# Substitutions in a nanobody against an acyl carrier protein

The target was an acyl carrier protein from Sorangiineae bacterium MSr11954.

Target sequence: MASENDILSVVREIVRGTLKGDMLEDDADIFDAGATSLTVVDLQLQLEERLNRRAPTHRLMASPSIQGWATIYSSAQAGPAT

Starting nanobody, numbered sequentially along the chain: EVQLVESGGGLVQAGGSLGLSCSASGLSVSNSILGWYRQAPGKQREFVARIYLGGSTYYADTVKGRFTISRDNAKNTVYLQMNSLKPEDTAVYYCSSIPEDLNTYWGQGTLVTVSS

Structure prediction before any mutation:
Amino acid sequence: MASENDILSVVREIVRGTLKGDMLEDDADIFDAGATSLTVVDLQLQLEERLNRRAPTHRLMASPSIQGWATIYSSAQAGPAT
Amino acid sequence: EVQLVESGGGLVQAGGSLGLSCSASGLSVSNSILGWYRQAPGKQREFVARIYLGGSTYYADTVKGRFTISRDNAKNTVYLQMNSLKPEDTAVYYCSSIPEDLNTYWGQGTLVTVSS
Repeated sequence: MASENDILSVVREIVRGTLKGDMLEDDADIFDAGATSLTVVDLQLQLEERLNRRAPTHRLMASPSIQGWATIYSSAQAGPAT
Repeated sequence: EVQLVESGGGLVQAGGSLGLSCSASGLSVSNSILGWYRQAPGKQREFVARIYLGGSTYYADTVKGRFTISRDNAKNTVYLQMNSLKPEDTAVYYCSSIPEDLNTYWGQGTLVTVSS
């Protein structure tokens, strides 16, 4: 099971790698950093594979930052036991 | 109009290698999520490989270590290098693309036959 810090590290790696933004802050809006809707779908696919977790696209669009996504994916992991 | 045209399929002996190409028009491979899928006779189409916008790749477990997806943005072309081929790799191979309109586009397919 991935910890919240592990999830944050993975989200940071993938988002910064895709956007080529090594200095992108965890709370920065990724659309301001050049992301498009296609970028979000691309990142969503990468994160599903890497984390073995799914998150709805509309939630990712509504919290468009490394930290926002880390929180979303952490809740998905900590969600239903069944 | 978006078109994806696969080529390079054929007959190859087990243990051999084959390179597939997919020429795209009506979209830019540099700004698309690209992949390869395959469909064996009597089976459902299955995922083979994907290359993401930033260039990272992902493979189905059954092909990992043997197949390599790549792209050439200047030629607007996607490739699948297939090594150490097995009879189980026999299928029609399709390239796929998700460009900015977020629709999935498919090619017509190219047949790969791996004989023992």

All structures and binding effects described here came from prediction, not from laboratory measurement.

## Step 1: Y52T and L102M

In the binder's CDR2, Y52 lay against target D42, L45 and Q46, while L102 in CDR3 touched target S37 and L38. Replacing both was computed to be strongly unfavorable. No reliable complex emerged, and the starting design remained the baseline. Either the missing ring or the more flexible methionine could have been responsible.

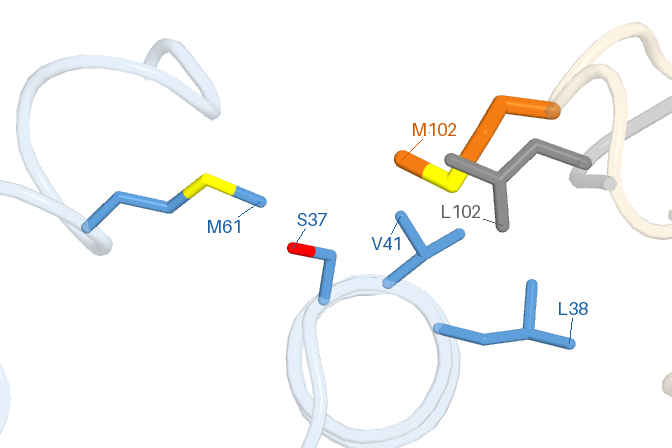
L102M near target S37, L38, V41 and M61, with the old side chain gray, the new one orange and target residues blue. These views use one predicted model apiece and draw its polar contacts as dashes; the discussion ignores those that don't recur across predictions.

## Step 2: N31L and L53N

Binder N31, in CDR1, only grazed target L38. Binder L53 rested on target L38 and D42 and made a backbone hydrogen bond to D42. The pair was computed to be highly unfavorable, leaving the binding mode uncertain. Polar asparagine may have covered L38 poorly, although N31L could also have contributed.

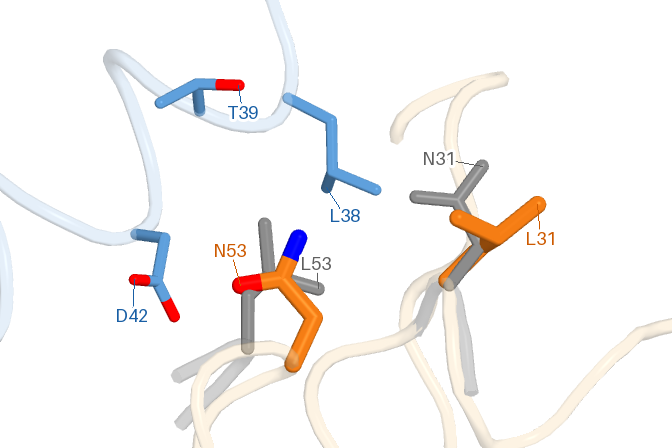
L53N and N31L, overlaid on the earlier pose, with target L38, T39 and D42.

## Step 3: Y52W

This substitution alone enlarged the binder ring that spanned target D42, L45 and Q46. It was computed to be strongly unfavorable, and the nanobody had no dependable placement. Aromatic character was evidently insufficient, which suggested that tyrosine's particular shape or hydroxyl mattered.

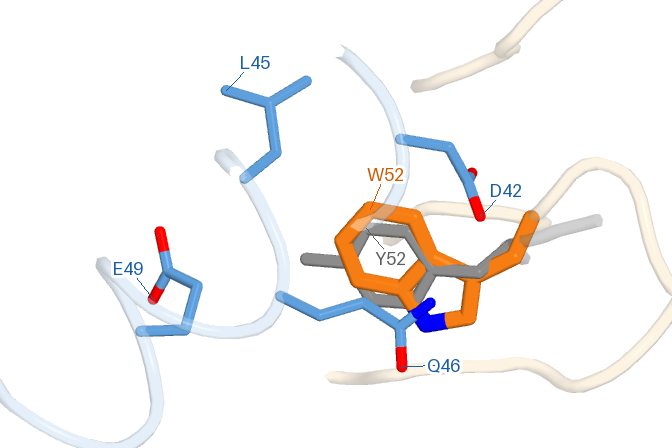
Y52W with target D42, L45, Q46 and E49.

## Step 4: Y52D and L53F

Aspartate replaced the same tyrosine, and phenylalanine replaced the binder leucine on target L38 and D42. The computed effect was very unfavorable, again without a trustworthy pose. Losing the ring and bringing a carboxylate near target D42 were plausible costs, but could not be separated from L53F.

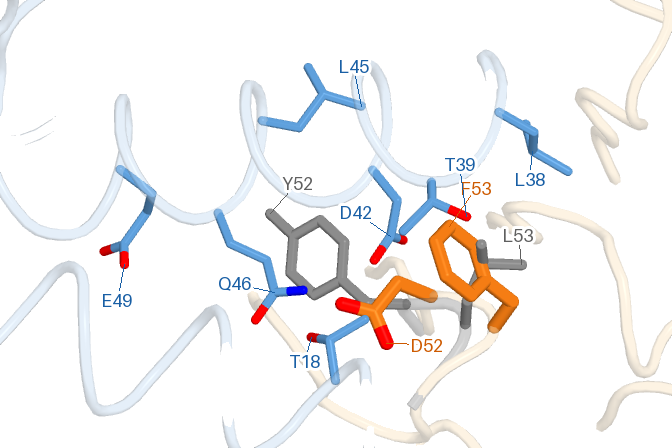
L53F and Y52D, overlaid on the earlier pose, with target residues including L38, D42, L45 and Q46.

## Step 5: Y52G and L53F

L53F was now paired with complete removal of the binder side chain covering target D42, L45 and Q46. This was computed to be unfavorable. F53 preserved the leucine's contacts and backbone hydrogen bond, but G52 scarcely reached D42. Binder Y58 left target E49 to pack against and hydrogen-bond with Q46, while binder F47 met E49. These new contacts apparently did not make up for the lost tyrosine.

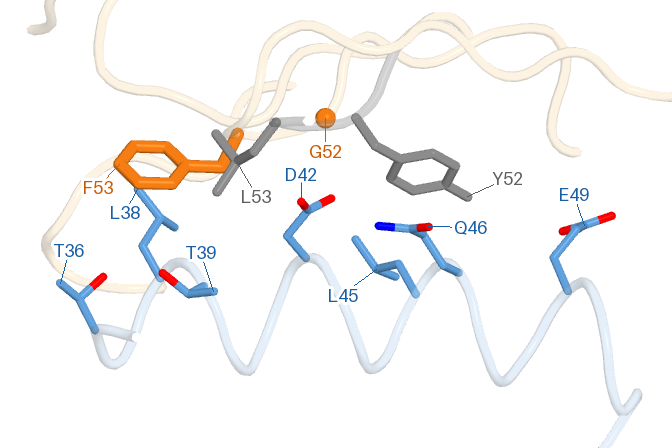
L53F and Y52G with target residues including L38, D42, L45 and Q46.

## Step 6: I33K

Binder I33, in CDR1, sat against target L38, V41, D42 and L45. Lysine there was computed to be severely unfavorable, and no credible complex formed. Although D42 offered an opposite charge, the other three neighbors were hydrophobic, so the cost of burying a charged group probably dominated.

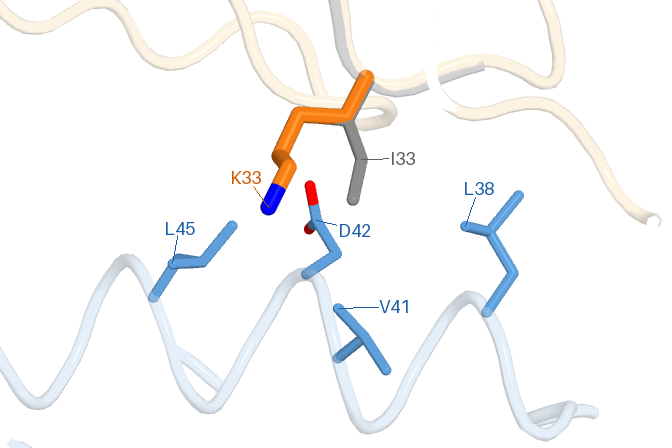
I33K, overlaid on the earlier pose, with target L38, V41, D42 and L45.

## Step 7: Y58R and I98G

Binder Y58 leaned on target E49, and I98 in CDR3 brushed target L38. Together the substitutions were computed to be strongly unfavorable. With the pose unresolved, there was no evidence that arginine paired with E49. Glycine might have loosened CDR3, but neither change was tested alone.

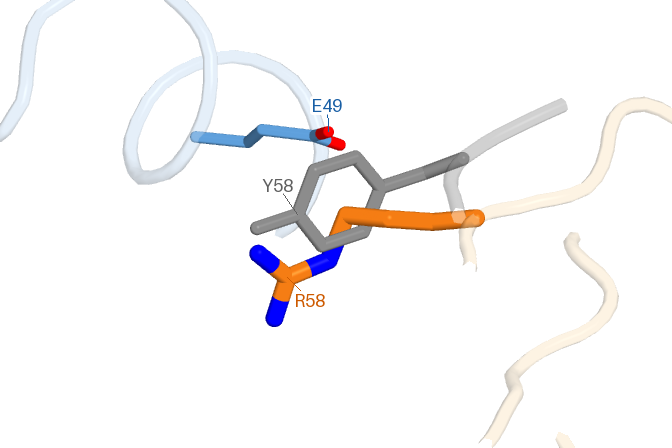
Y58R with target E49.

## Step 8: S30R and L102I

Binder S30 had no persistent target contact, whereas L102 touched target S37 and L38. The combination was computed to be favorable and became the baseline. R30 also made no lasting contact, but I102 kept both partners and added target V41, which binder I98 now packed against too. Isoleucine branches closer to the backbone than leucine and may have fitted this patch better, though an indirect effect of R30 remained possible.

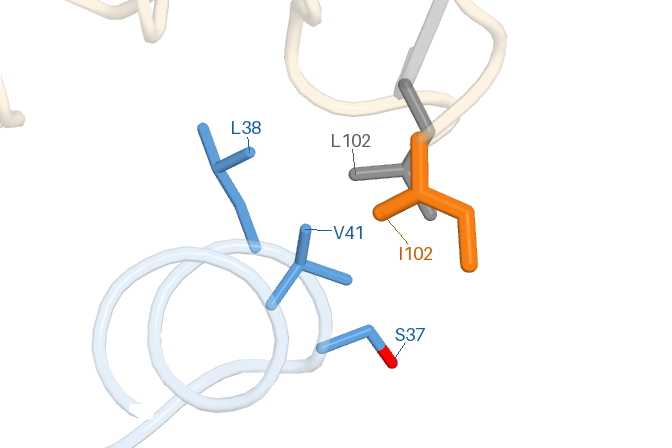
L102I with target S37, L38 and V41.

## Step 9: Y58V and I102Q

These substitutions replaced the binder tyrosine on target E49 and the isoleucine on target S37, L38 and V41. They were computed to be markedly unfavorable. V58 still touched E49, and Q102 retained S37 and V41 but lost L38. An amide probably suited this largely nonpolar patch poorly, although valine's share of the loss was unknown.

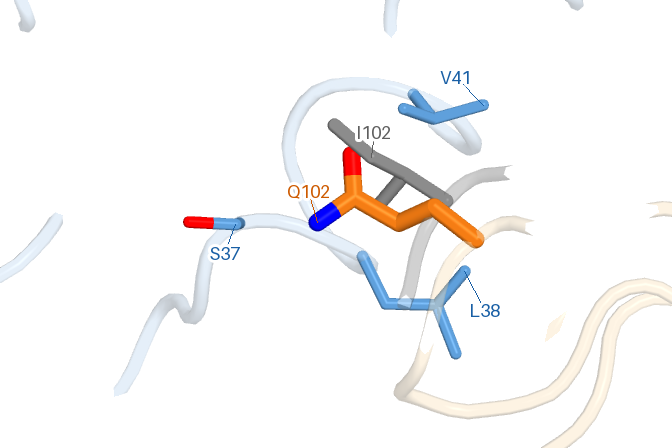
I102Q with target S37, L38 and V41.

## Step 10: P99G and I102L

Binder P99 had only marginal contact with target L38, and I102, on target S37, L38 and V41, reverted to leucine. The result was computed to be unfavorable. G99 stayed marginal, while binder positions 98 and 102 both lost V41. This agreed with a role for isoleucine, but removing proline's backbone constraint could also have unsettled the loop.

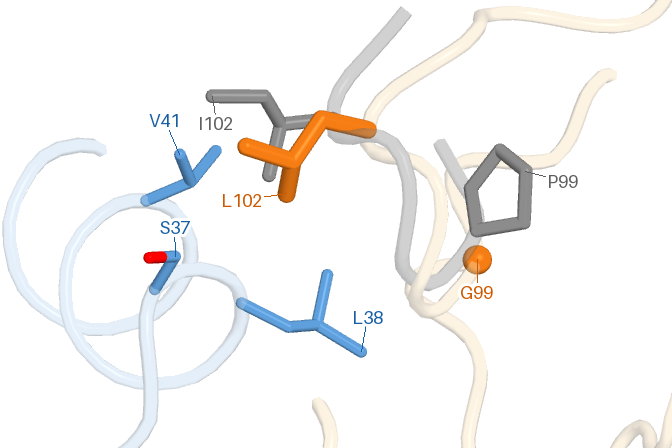
I102L and P99G with target S37, L38 and V41.

## Step 11: N31D and P99A

Binder N31 and P99 each skimmed target L38. Exchanging them was computed to be unfavorable. Their replacements made similarly faint contact, but binder I98 shifted onto L38, and both I98 and I102 lost target V41. That loss had now accompanied two different proline replacements, hinting that P99 positioned its neighbors, though neither was isolated.

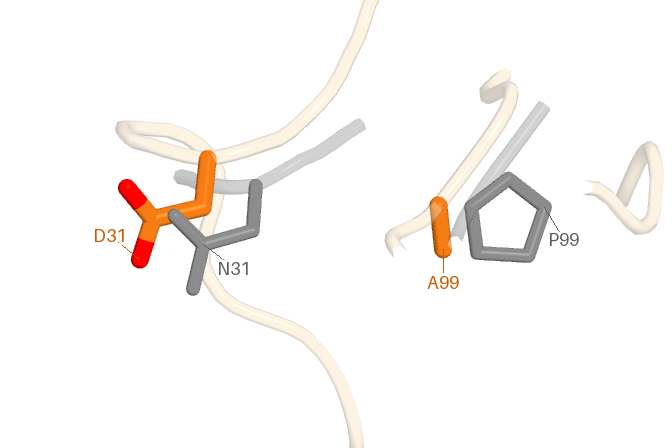
N31D and P99A, with no target residue near enough to draw.

## Step 12: Y58L and I98Y

In the baseline, binder Y58 contacted target E49 and binder I98 contacted target V41. The double substitution was computed to be highly unfavorable and yielded no convincing pose. A tyrosine ring may have crowded the space beside V41, but Y58L could not be excluded as a cause.

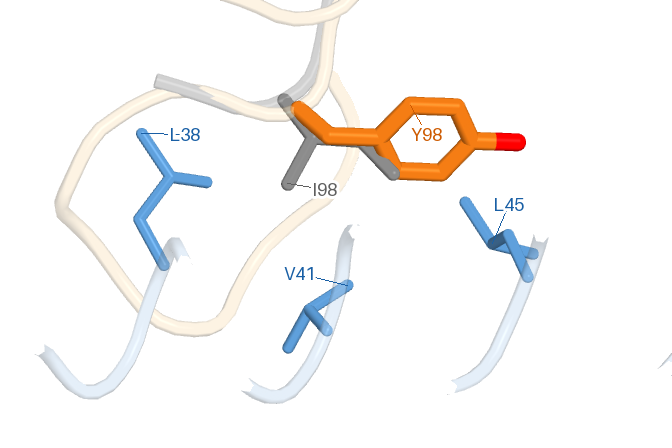
I98Y, overlaid on the earlier pose, with target L38, V41 and L45.

## Step 13: Y58D

Here only the binder tyrosine against target E49 changed. Aspartate was computed to be favorable, and the baseline now carried S30R, Y58D and L102I. D58 still contacted E49, placing two negative charges close together. That would ordinarily be repulsive, so the contacts did not explain the gain. The result did show that this ring was dispensable in the prediction.

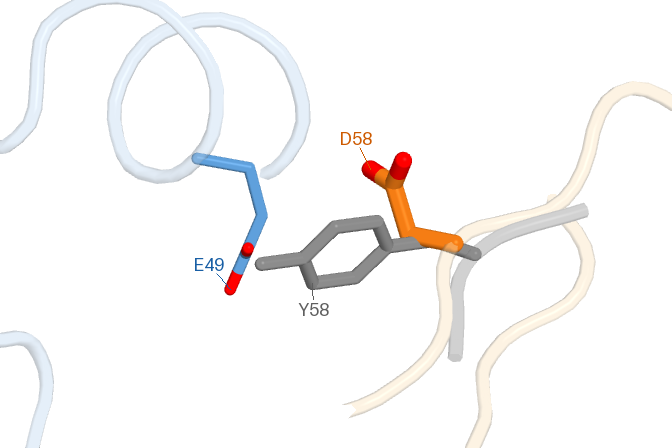
Y58D with target E49.

## Step 14: N103E

Binder N103, in CDR3, had no consistent contact with the target. Glutamate was computed to be roughly neutral and was not retained. E103 likewise found no stable partner, presumably leaving its charge in solvent.

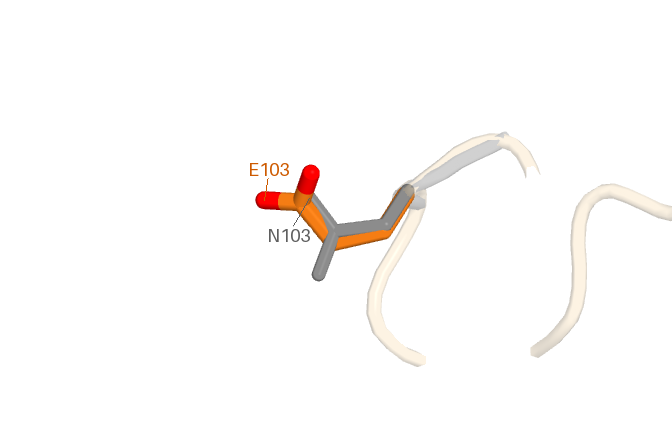
N103E, with no target residue within drawing range.

## Step 15: Y52N and L53F

Binder Y52 still covered target D42, L45 and Q46, beside L53 on target L38 and D42. Changing both was computed to be strongly unfavorable, with no reliable docking arrangement. Since F53 had kept its contacts in step 5, the likelier cause was asparagine's inability to supply the tyrosine's broad packing surface.

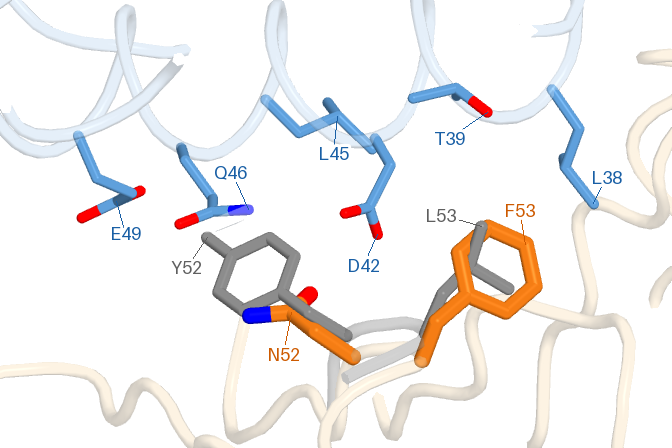
L53F and Y52N, overlaid on the earlier pose, with target residues including L38, D42, L45 and Q46.

## Step 16: G54L and S56N

In the binder's CDR2, G54 made no steady target contact and S56 just reached target Q46. These substitutions were computed to be favorable and entered the baseline. L54 packed against target T18, and N56 formed a hydrogen bond with Q46. Added nonpolar surface and a longer polar side chain plausibly extended the interface, although their separate contributions were unknown.

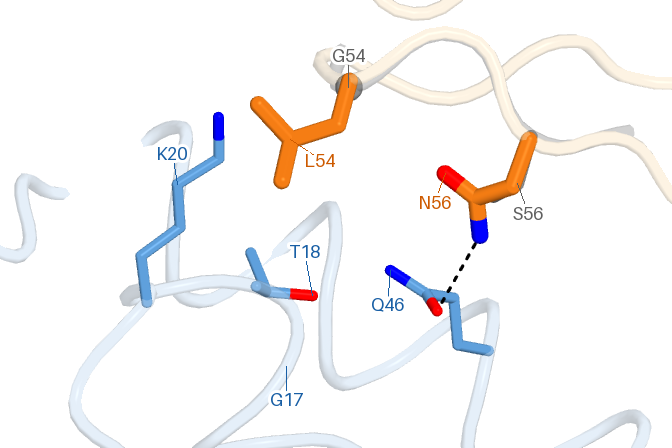
G54L and S56N with target G17, T18, K20 and Q46.

## The final design

The best design carried S30R, G54L, S56N, Y58D and L102I. It was computed to be far more favorable than the start, with a confidently predicted interface.

Final sequence: EVQLVESGGGLVQAGGSLGLSCSASGLSVRNSILGWYRQAPGKQREFVARIYLLGNTDYADTVKGRFTISRDNAKNTVYLQMNSLKPEDTAVYYCSSIPEDINTYWGQGTLVTVSS

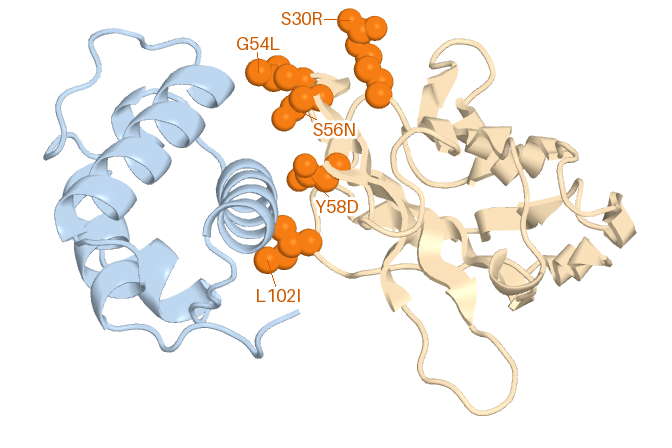
The whole final complex, with the target pale blue, the binder pale orange and side chains differing from the start as orange spheres.

## What the predictions favored for this target

The predictions favored hydrophobic coverage of the target's helical surface at L38, V41 and L45. Branched aliphatic side chains at binder positions 33, 53, 98 and 102 supplied much of it, with isoleucine at 102 reaching V41 and P99 possibly holding CDR3 in place. Binder Y52 spanned target D42, L45 and Q46, while the backbone of binder residue 53 hydrogen-bonded to D42.

Around this core, the preferred design placed binder L54 on target T18 and the amide of N56 at target Q46. Binder R50, which was never varied, packed on target L45 and formed a salt bridge with E49. Aspartate was favored at binder position 58 despite its proximity to E49, so charge matching alone was an unreliable guide.

The clearest changes to avoid were lysine at binder position 33 and tryptophan at 52, each strongly unfavorable by itself in the predictions. Paired substitutions argued less directly against smaller residues at 52, polar ones at 53 or 102, glycine or tyrosine at 98, and loss of proline at 99.